# Swapping Side Chains on a Helical Minibinder Against a Helix-Turn-Helix Domain

The target is the transposase helix-turn-helix domain-containing protein from Cyanophyceae; domains of this family commonly bind DNA. The binder is a 91-residue minibinder. Every structure and every outcome described here is computed, and nothing has been measured at the bench.

Target sequence: MRYRQALKMSTSDFKRTYGVSQETFQKMIEVVLKAKIGKRGCHSKLSIPDQILLTLQYLREYRTFFHIAQDWGVHESTAYRIVRRIEDVLIKSEEFRLPSQRQLQKSG

Starting design: MSEENKKYLLDLLEYIAAELAKKKLSQTEKRAWLRIYFLYRLVSEGDGDEAKERILSNLKKILKKFKTKILDELEKSDNPQIREAARKIRQ

Computed backbone of the complex, before any changes:
Amino acid sequence: MRYRQALKMSTSDFKRTYGVSQETFQKMIEVVLKAKIGKRGCHSKLSIPDQILLTLQYLREYRTFFHIAQDWGVHESTAYRIVRRIEDVLIKSEEFRLPSQRQLQKSG
Amino acid sequence: MSEENKKYLLDLLEYIAAELAKKKLSQTEKRAWLRIYFLYRLVSEGDGDEAKERILSNLKKILKKFKTKILDELEKSDNPQIREAARKIRQ
Repeated sequence: MRYRQALKMSTSDFKRTYGVSQETFQKMIEVVLKAKIGKRGCHSKLSIPDQILLTLQYLREYRTFFHIAQDWGVHESTAYRIVRRIEDVLIKSEEFRLPSQRQLQKSG
Repeated sequence: MSEENKKYLLDLLEYIAAELAKKKLSQTEKRAWLRIYFLYRLVSEGDGDEAKERILSNLKKILKKFKTKILDELEKSDNPQIREAARKIRQ
């Protein structure tokens, strides 16, 4: 399901499908856009929000890259590269941590 | 899942994340740590369709990515609920 269609989902359906709130998803978009992922790393068929939704689907159910790639109309290797790149950007941002994780880092 | 099971899982995930925050993690381990965050969001923000056992099974898979034997550390916790959780995850 592409980003524009996902925006029209109810709050409940979005959470069931992707495992996070729409607010968390919007924060992911902001973080990834700020990271300015290079053009050669971006798949031209999938916008940054689409790449994040693909990643969330993968993380939500631990589905195979084969099935994710078929659902999104990309090659399996492309789906793998998208997920890995998105994960690495989110990690580097340090904005996706549990409250206990933030307390420990902040007190340093 | 029930509210009791939800609280149990959230407390467990927060405990594990806090223990991992004390360690130096490789990039692969940081990806696994990020997956704990998304598992937490699934439990806290999802509509509760997930079975507790499925969440624990996914957590077991995530924890296998760490060089630190996190389950062994959890089994030595002073908290009996954490020790029990570690045993259930290991099953």

In the starting model, binder helix 2 lies along the target and makes most of the contacts. Its F38 sits among target V20, M28, L56, L59 and L90. Around that greasy patch are charged pairs: binder R31 with target D88, and binder R35 with target E87. Binder helix 1 runs past target L98, S100 and Q101, while the loop after helix 2 brings acidic residues near target R16 and R60. Each step below tests a change against the reference, the best design so far.

## 1. Y40->F

Binder Y40, on helix 2, packs against target L98. The swap removes only its hydroxyl group.

It is strongly disfavored by the calculation, so the starting design remains the reference. F40 still touches L98 and adds P99 and L104, while binder W33 loses target Q101. These contacts don't explain so large a drop.

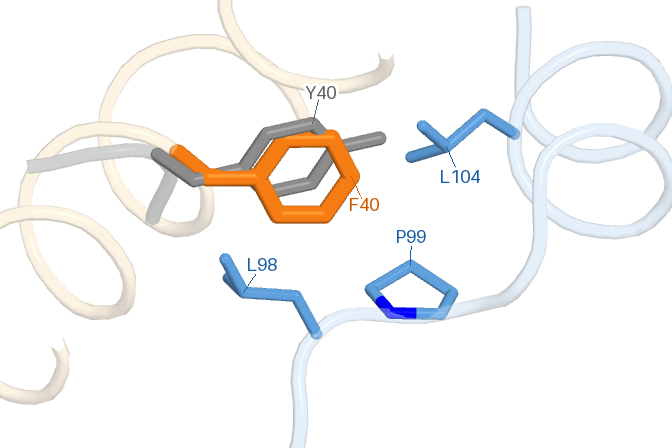
Binder Y40->F near target L98, P99 and L104, with the old side chain gray, the new one orange and the target residues blue. Only one of the repeated predictions is pictured each time, with dashes for its possible hydrogen bonds; a bond that most other predictions lack is treated as absent in the text.

## 2. W33->K

Binder W33, on helix 2, lies against target R97 and Q101. The swap trades a broad aromatic ring for a flexible, positively charged chain.

The calculation favors it, and the W33->K design becomes the reference. K33 makes no lasting contact with the target, so the gain isn't explained by what it touches. An aromatic ring seems unnecessary here.

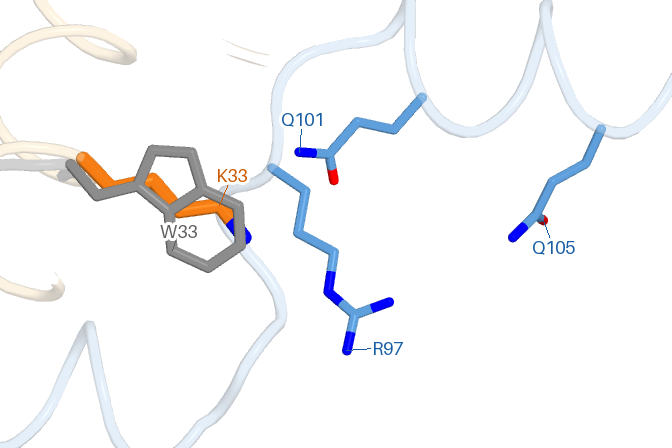
Binder W33->K near target R97, Q101 and Q105.

## 3. Y37->V

Binder Y37, on helix 2, covers target F96, R97 and L98. Valine is smaller and has no polar group.

This swap is predicted to destabilize the complex, and the reference stands. V37 reaches only F96, although binder R41 now packs against target T24. Valine probably offers too little here, being neither large nor polar.

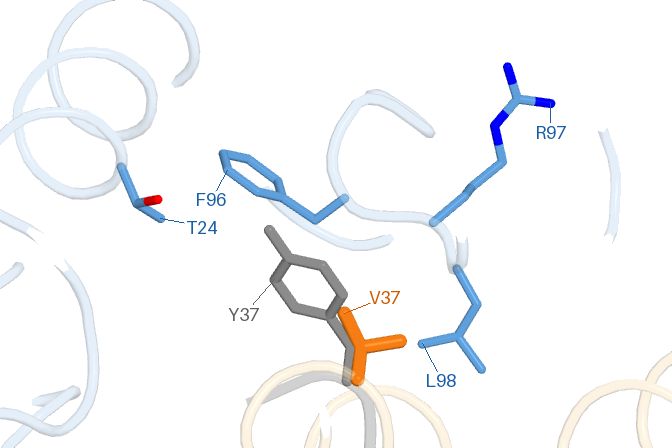
Binder Y37->V near target T24, F96, R97 and L98.

## 4. R35->I

Binder R35, on helix 2, packs against target Y58 and L59 and forms a salt bridge with target E87. Isoleucine is greasy and uncharged.

The swap is predicted to be highly deleterious, and the reference is unchanged. I35 keeps L59 but loses the salt bridge. Nearby, binder L42 gives up its backbone hydrogen bond with target G19. A likely reason is that isoleucine cannot answer the negative charge of E87.

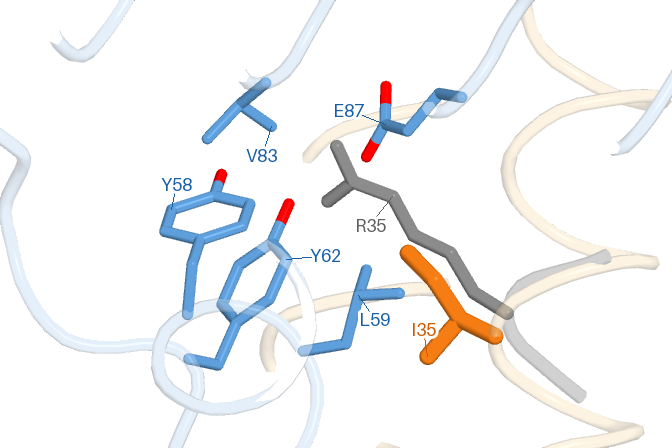
Binder R35->I near target Y58, L59, Y62, V83 and E87.

## 5. R35->Y

The same binder arginine, with the same partners, is now replaced by tyrosine, which is aromatic and can hydrogen-bond but carries no positive charge.

The calculation disfavors this swap too, and the reference holds. Y35 packs against target L59 and E87 and hydrogen-bonds to E87. That bond probably doesn't make up for the lost charge pairing.

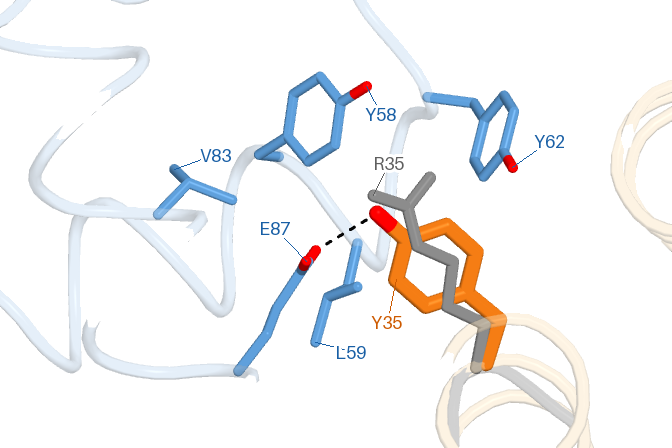
Binder R35->Y near target Y58, L59, Y62, V83 and E87.

## 6. R41->Y

Binder R41, on helix 2, hydrogen-bonds to target T24. Tyrosine exchanges its charge for an aromatic ring.

The result is predicted to be deleterious, so the reference stays put. Yet Y41 gains contacts: it packs against target V20, T24, F96 and P99, and its side chain hydrogen-bonds to the backbone of R97. The contacts don't explain the loss, a reminder that more touching isn't always better.

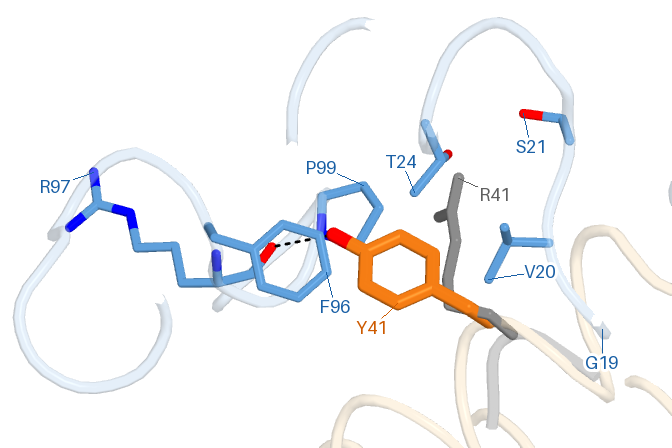
Binder R41->Y near target G19, V20, S21, T24, F96, R97 and P99.

## 7. F38->W

Binder F38, on helix 2, is surrounded by target V20, M28, L56, L59 and L90. Tryptophan is also aromatic, but bulkier.

This swap is predicted to destabilize the complex strongly, and the reference is kept. W38 loses L56 and L90, and binder L42 loses its backbone hydrogen bond with target G19. The larger ring is probably too big for this pocket.

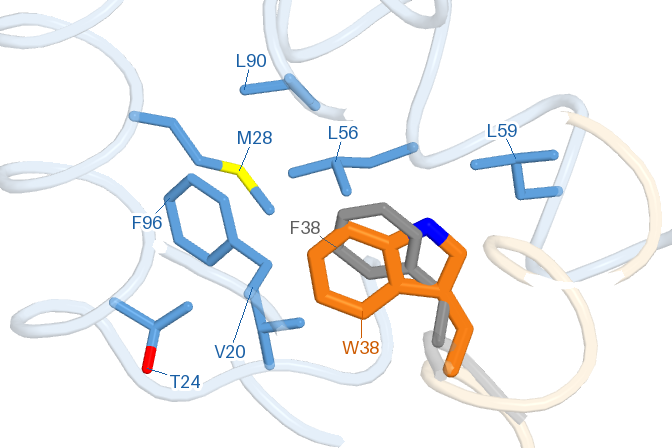
Binder F38->W near target V20, T24, M28, L56, L59, L90 and F96.

## 8. L42->F

Binder L42, near the end of helix 2, packs against target G19 and R60, and its backbone hydrogen-bonds to that of G19. Phenylalanine is larger and aromatic.

The swap is predicted to be beneficial, and the design carrying both W33->K and L42->F becomes the reference. F42 loses the backbone bond but adds target V20, L56 and L59 to its contacts. The larger greasy surface likely suits these hydrophobic neighbors.

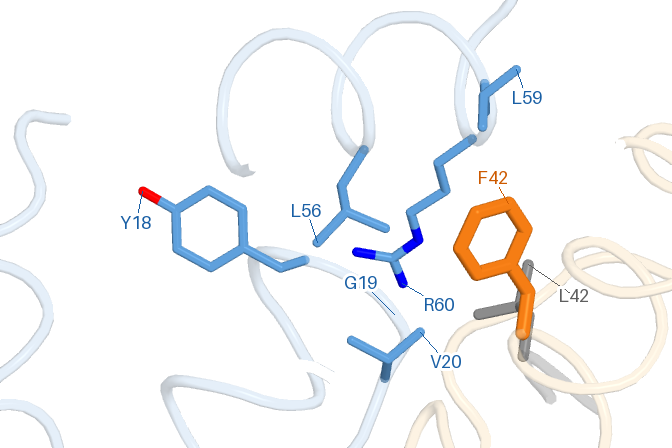
Binder L42->F near target Y18, G19, V20, L56, L59 and R60.

## 9. F42->Q

The new binder F42 touches target G19, V20, L56, L59 and R60. Glutamine is polar and not aromatic.

The calculation disfavors the swap, and F42 stays in the reference. Q42 regains the backbone hydrogen bond with G19 but keeps only G19 and R60 as packing partners, and the binder shifts on the target. A polar side chain is probably a poor match for V20, L56 and L59.

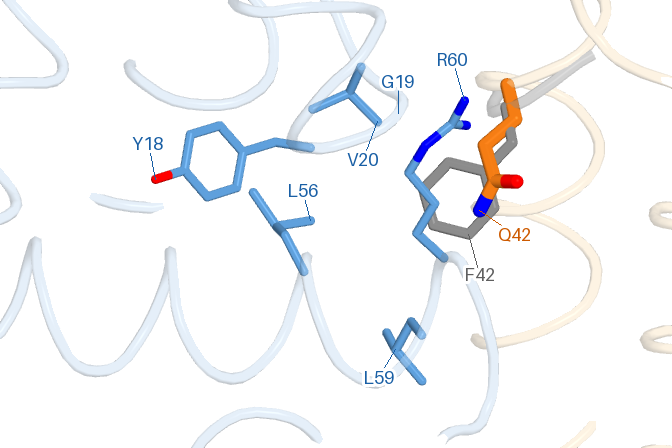
Binder F42->Q near target Y18, G19, V20, L56, L59 and R60.

## 10. A21->Y with G46->Q

Two swaps arrive together. Binder A21, on helix 1, only grazes target R102; binder G46, in the loop after helix 2, lightly brushes target K15, R16, G19 and R60.

The pair is predicted to be deleterious, leaving the reference as it was. Y21 packs against target R97, L98 and S100, and its side chain hydrogen-bonds to the backbone of L98, while Q46 gains little. In the loop, binder D49 loses its salt bridge with target R16, which may contribute. Neither swap can be blamed alone.

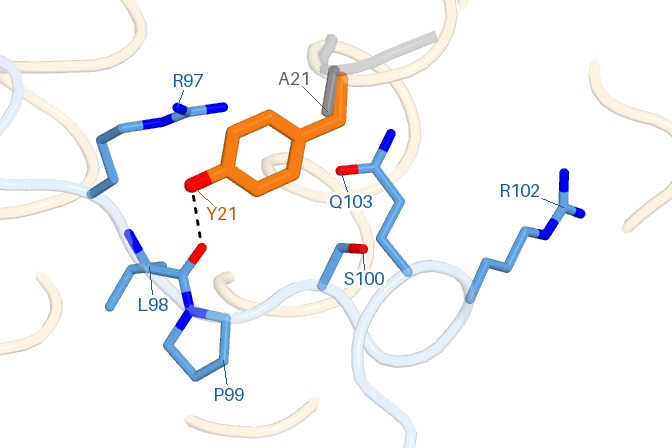
Binder A21->Y near target R97, L98, P99, S100, R102 and Q103.

## 11. D49->E

Binder D49, in the loop, forms a salt bridge with target R16. Glutamate keeps the charge on a longer chain.

The swap is predicted to be neutral, and the reference remains. E49 has no lasting contact with the target, so this salt bridge seems to matter little to the prediction.

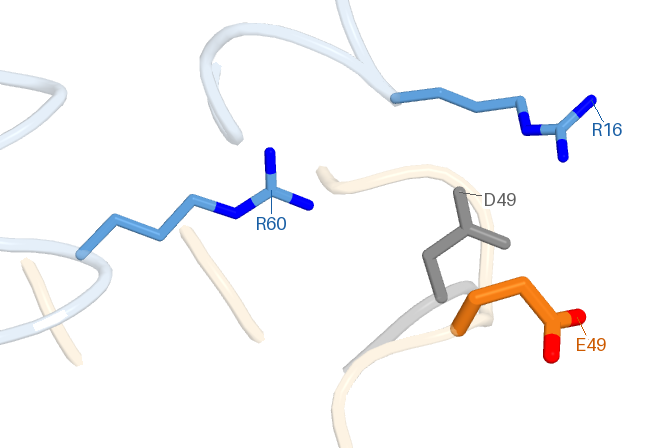
Binder D49->E near target R16 and R60.

## 12. Y37->N

Binder Y37 again covers target F96, R97 and L98. Asparagine is small, like valine, but polar.

The calculation sees essentially no difference, so the reference isn't replaced. The N37 side chain hydrogen-bonds to the backbone of F96 and packs against L98. That polar contact may offset the lost ring, something valine couldn't do.

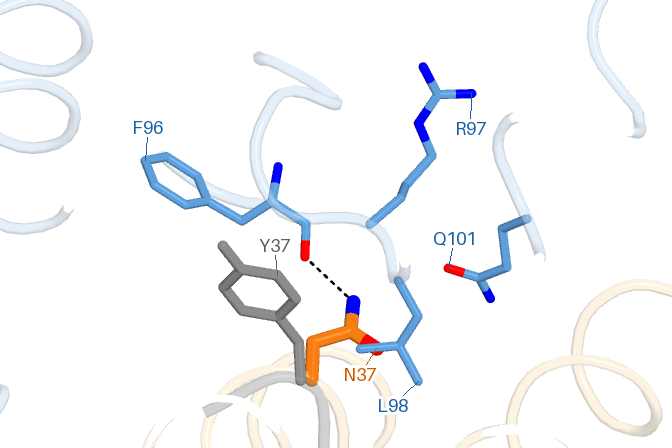
Binder Y37->N near target F96, R97, L98 and Q101.

## 13. Y37->W with F38->M

Two neighbors on binder helix 2 change at once. Y37 touches target F96, R97 and L98; F38 touches target M28, L56, L59 and L90.

Together they are disfavored by the calculation, and the reference stands. W37 adds T24 and M28 to its contacts, whereas M38 loses L90. Weaker filling of the pocket by non-aromatic methionine may contribute, but the two effects can't be separated.

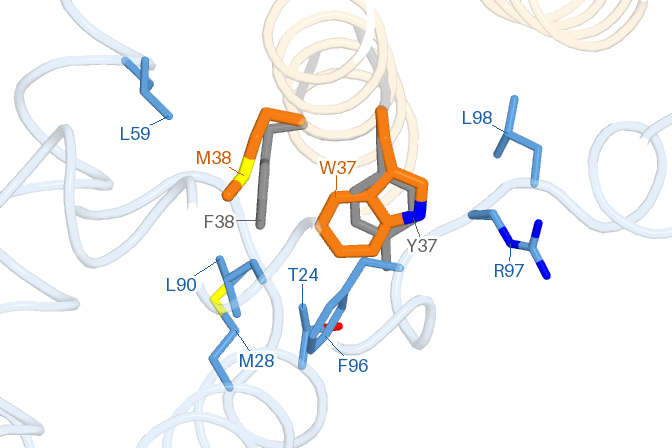
Binder Y37->W and F38->M near target T24, M28, L59, L90, F96, R97 and L98.

## 14. E50->D

Binder E50, in the loop, forms a salt bridge with target R60. Aspartate carries the same charge on a shorter chain.

This swap is predicted to be neutral, and the reference is retained. D50 keeps the salt bridge, which fits the preserved charge.

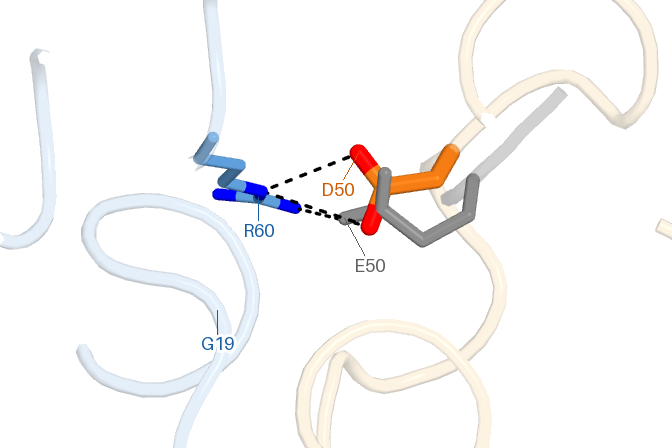
Binder E50->D near target G19 and R60.

## 15. L34->P with Y40->A

Both swaps fall on binder helix 2. L34 packs against target E87, L90 and I91; Y40 packs against target L98.

The pair is predicted to destabilize the complex severely, so the reference doesn't change. P34 loses L90, A40 merely skims L98, and the binder shifts. Proline tends to disrupt helices, a plausible contributor, but the swaps aren't tested separately here.

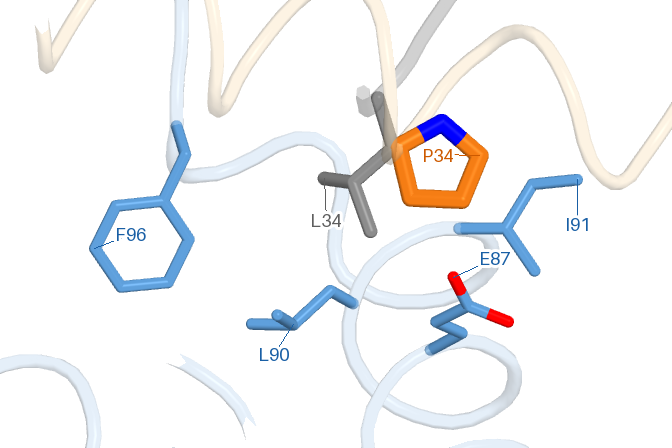
Binder L34->P near target E87, L90, I91 and F96.

## 16. E14->K

In the reference, binder E14, on helix 1, just skims target L98. Lysine reverses its charge.

The outcome is predicted to be neutral, and E14 stays in the reference. K14 packs against target L104, a new contact with no clear benefit.

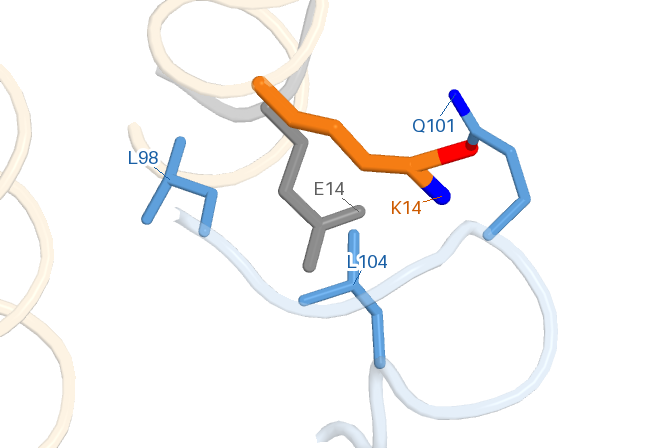
Binder E14->K near target L98, Q101 and L104.

## 17. E14->D with N58->R

Binder E14 still only skims target L98. Binder N58, on helix 3, packs against target Y62, and its side chain hydrogen-bonds to the backbone of R60.

The pair is predicted to stabilize the complex, and this design becomes the reference. D14 packs against target S100 and hydrogen-bonds to it; R58 keeps the bond to the R60 backbone but loses Y62. Binder K33 now hydrogen-bonds to target Q101, though several salt bridges disappear. The shorter acid may suit S100, but the credit belongs to the pair.

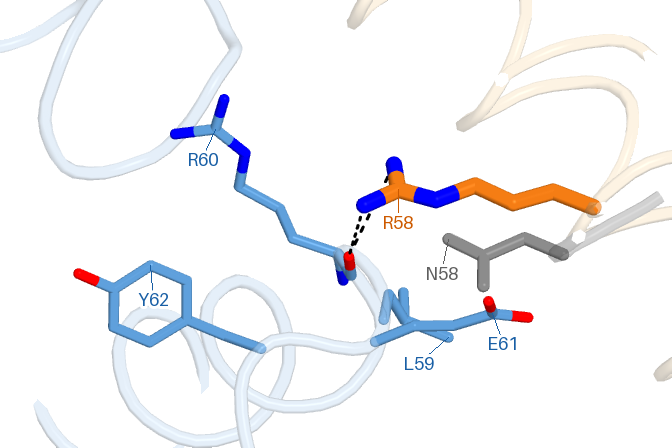
Binder N58->R near target L59, R60, E61 and Y62.

## The design that comes out ahead

The last reference is the overall best, and the calculation favors it strongly over the start. It carries E14->D, W33->K, L42->F and N58->R.

Final design: MSEENKKYLLDLLDYIAAELAKKKLSQTEKRAKLRIYFLYRFVSEGDGDEAKERILSRLKKILKKFKTKILDELEKSDNPQIREAARKIRQ

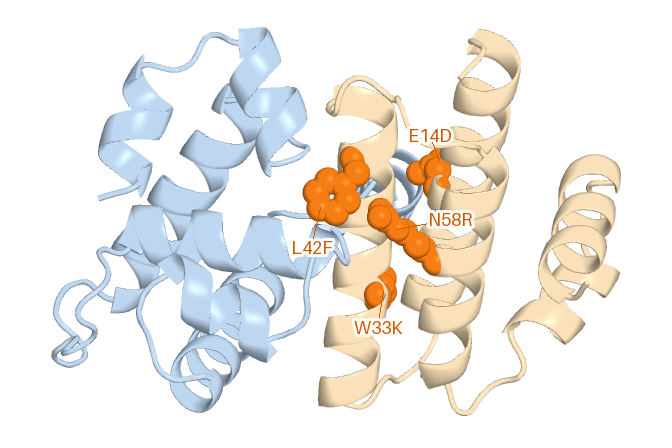
The whole final complex, with the target pale blue, the binder pale orange and the side chains that differ from the start shown as orange spheres.

## What this target wants from a binder

The predictions favor a binder helix that pairs a greasy face with well-placed charge. At position 38, phenylalanine suits the pocket formed by target M28, L56, L59 and L90; tryptophan fares much worse, and methionine does worse in a paired test. At position 42, phenylalanine is favored over both leucine and glutamine beside target V20, L56 and L59.

Position 35 calls for arginine facing target E87, since neither isoleucine nor tyrosine replaces it well. Keep tyrosine at 40 and arginine at 41, even though the contacts don't say why. Position 37 accepts tyrosine or asparagine, but not valine. Lysine is preferred to tryptophan at 33.

The acidic loop positions 49 and 50 tolerate a change in length when the charge is kept. Aspartate at 14 and arginine at 58 are favored as a pair, with their separate shares unknown. Avoid oversized rings in the position 38 pocket, uncharged replacements at 35, and the untangled but costly combination of proline at 34 with alanine at 40. Above all, don't judge a swap by its number of contacts alone.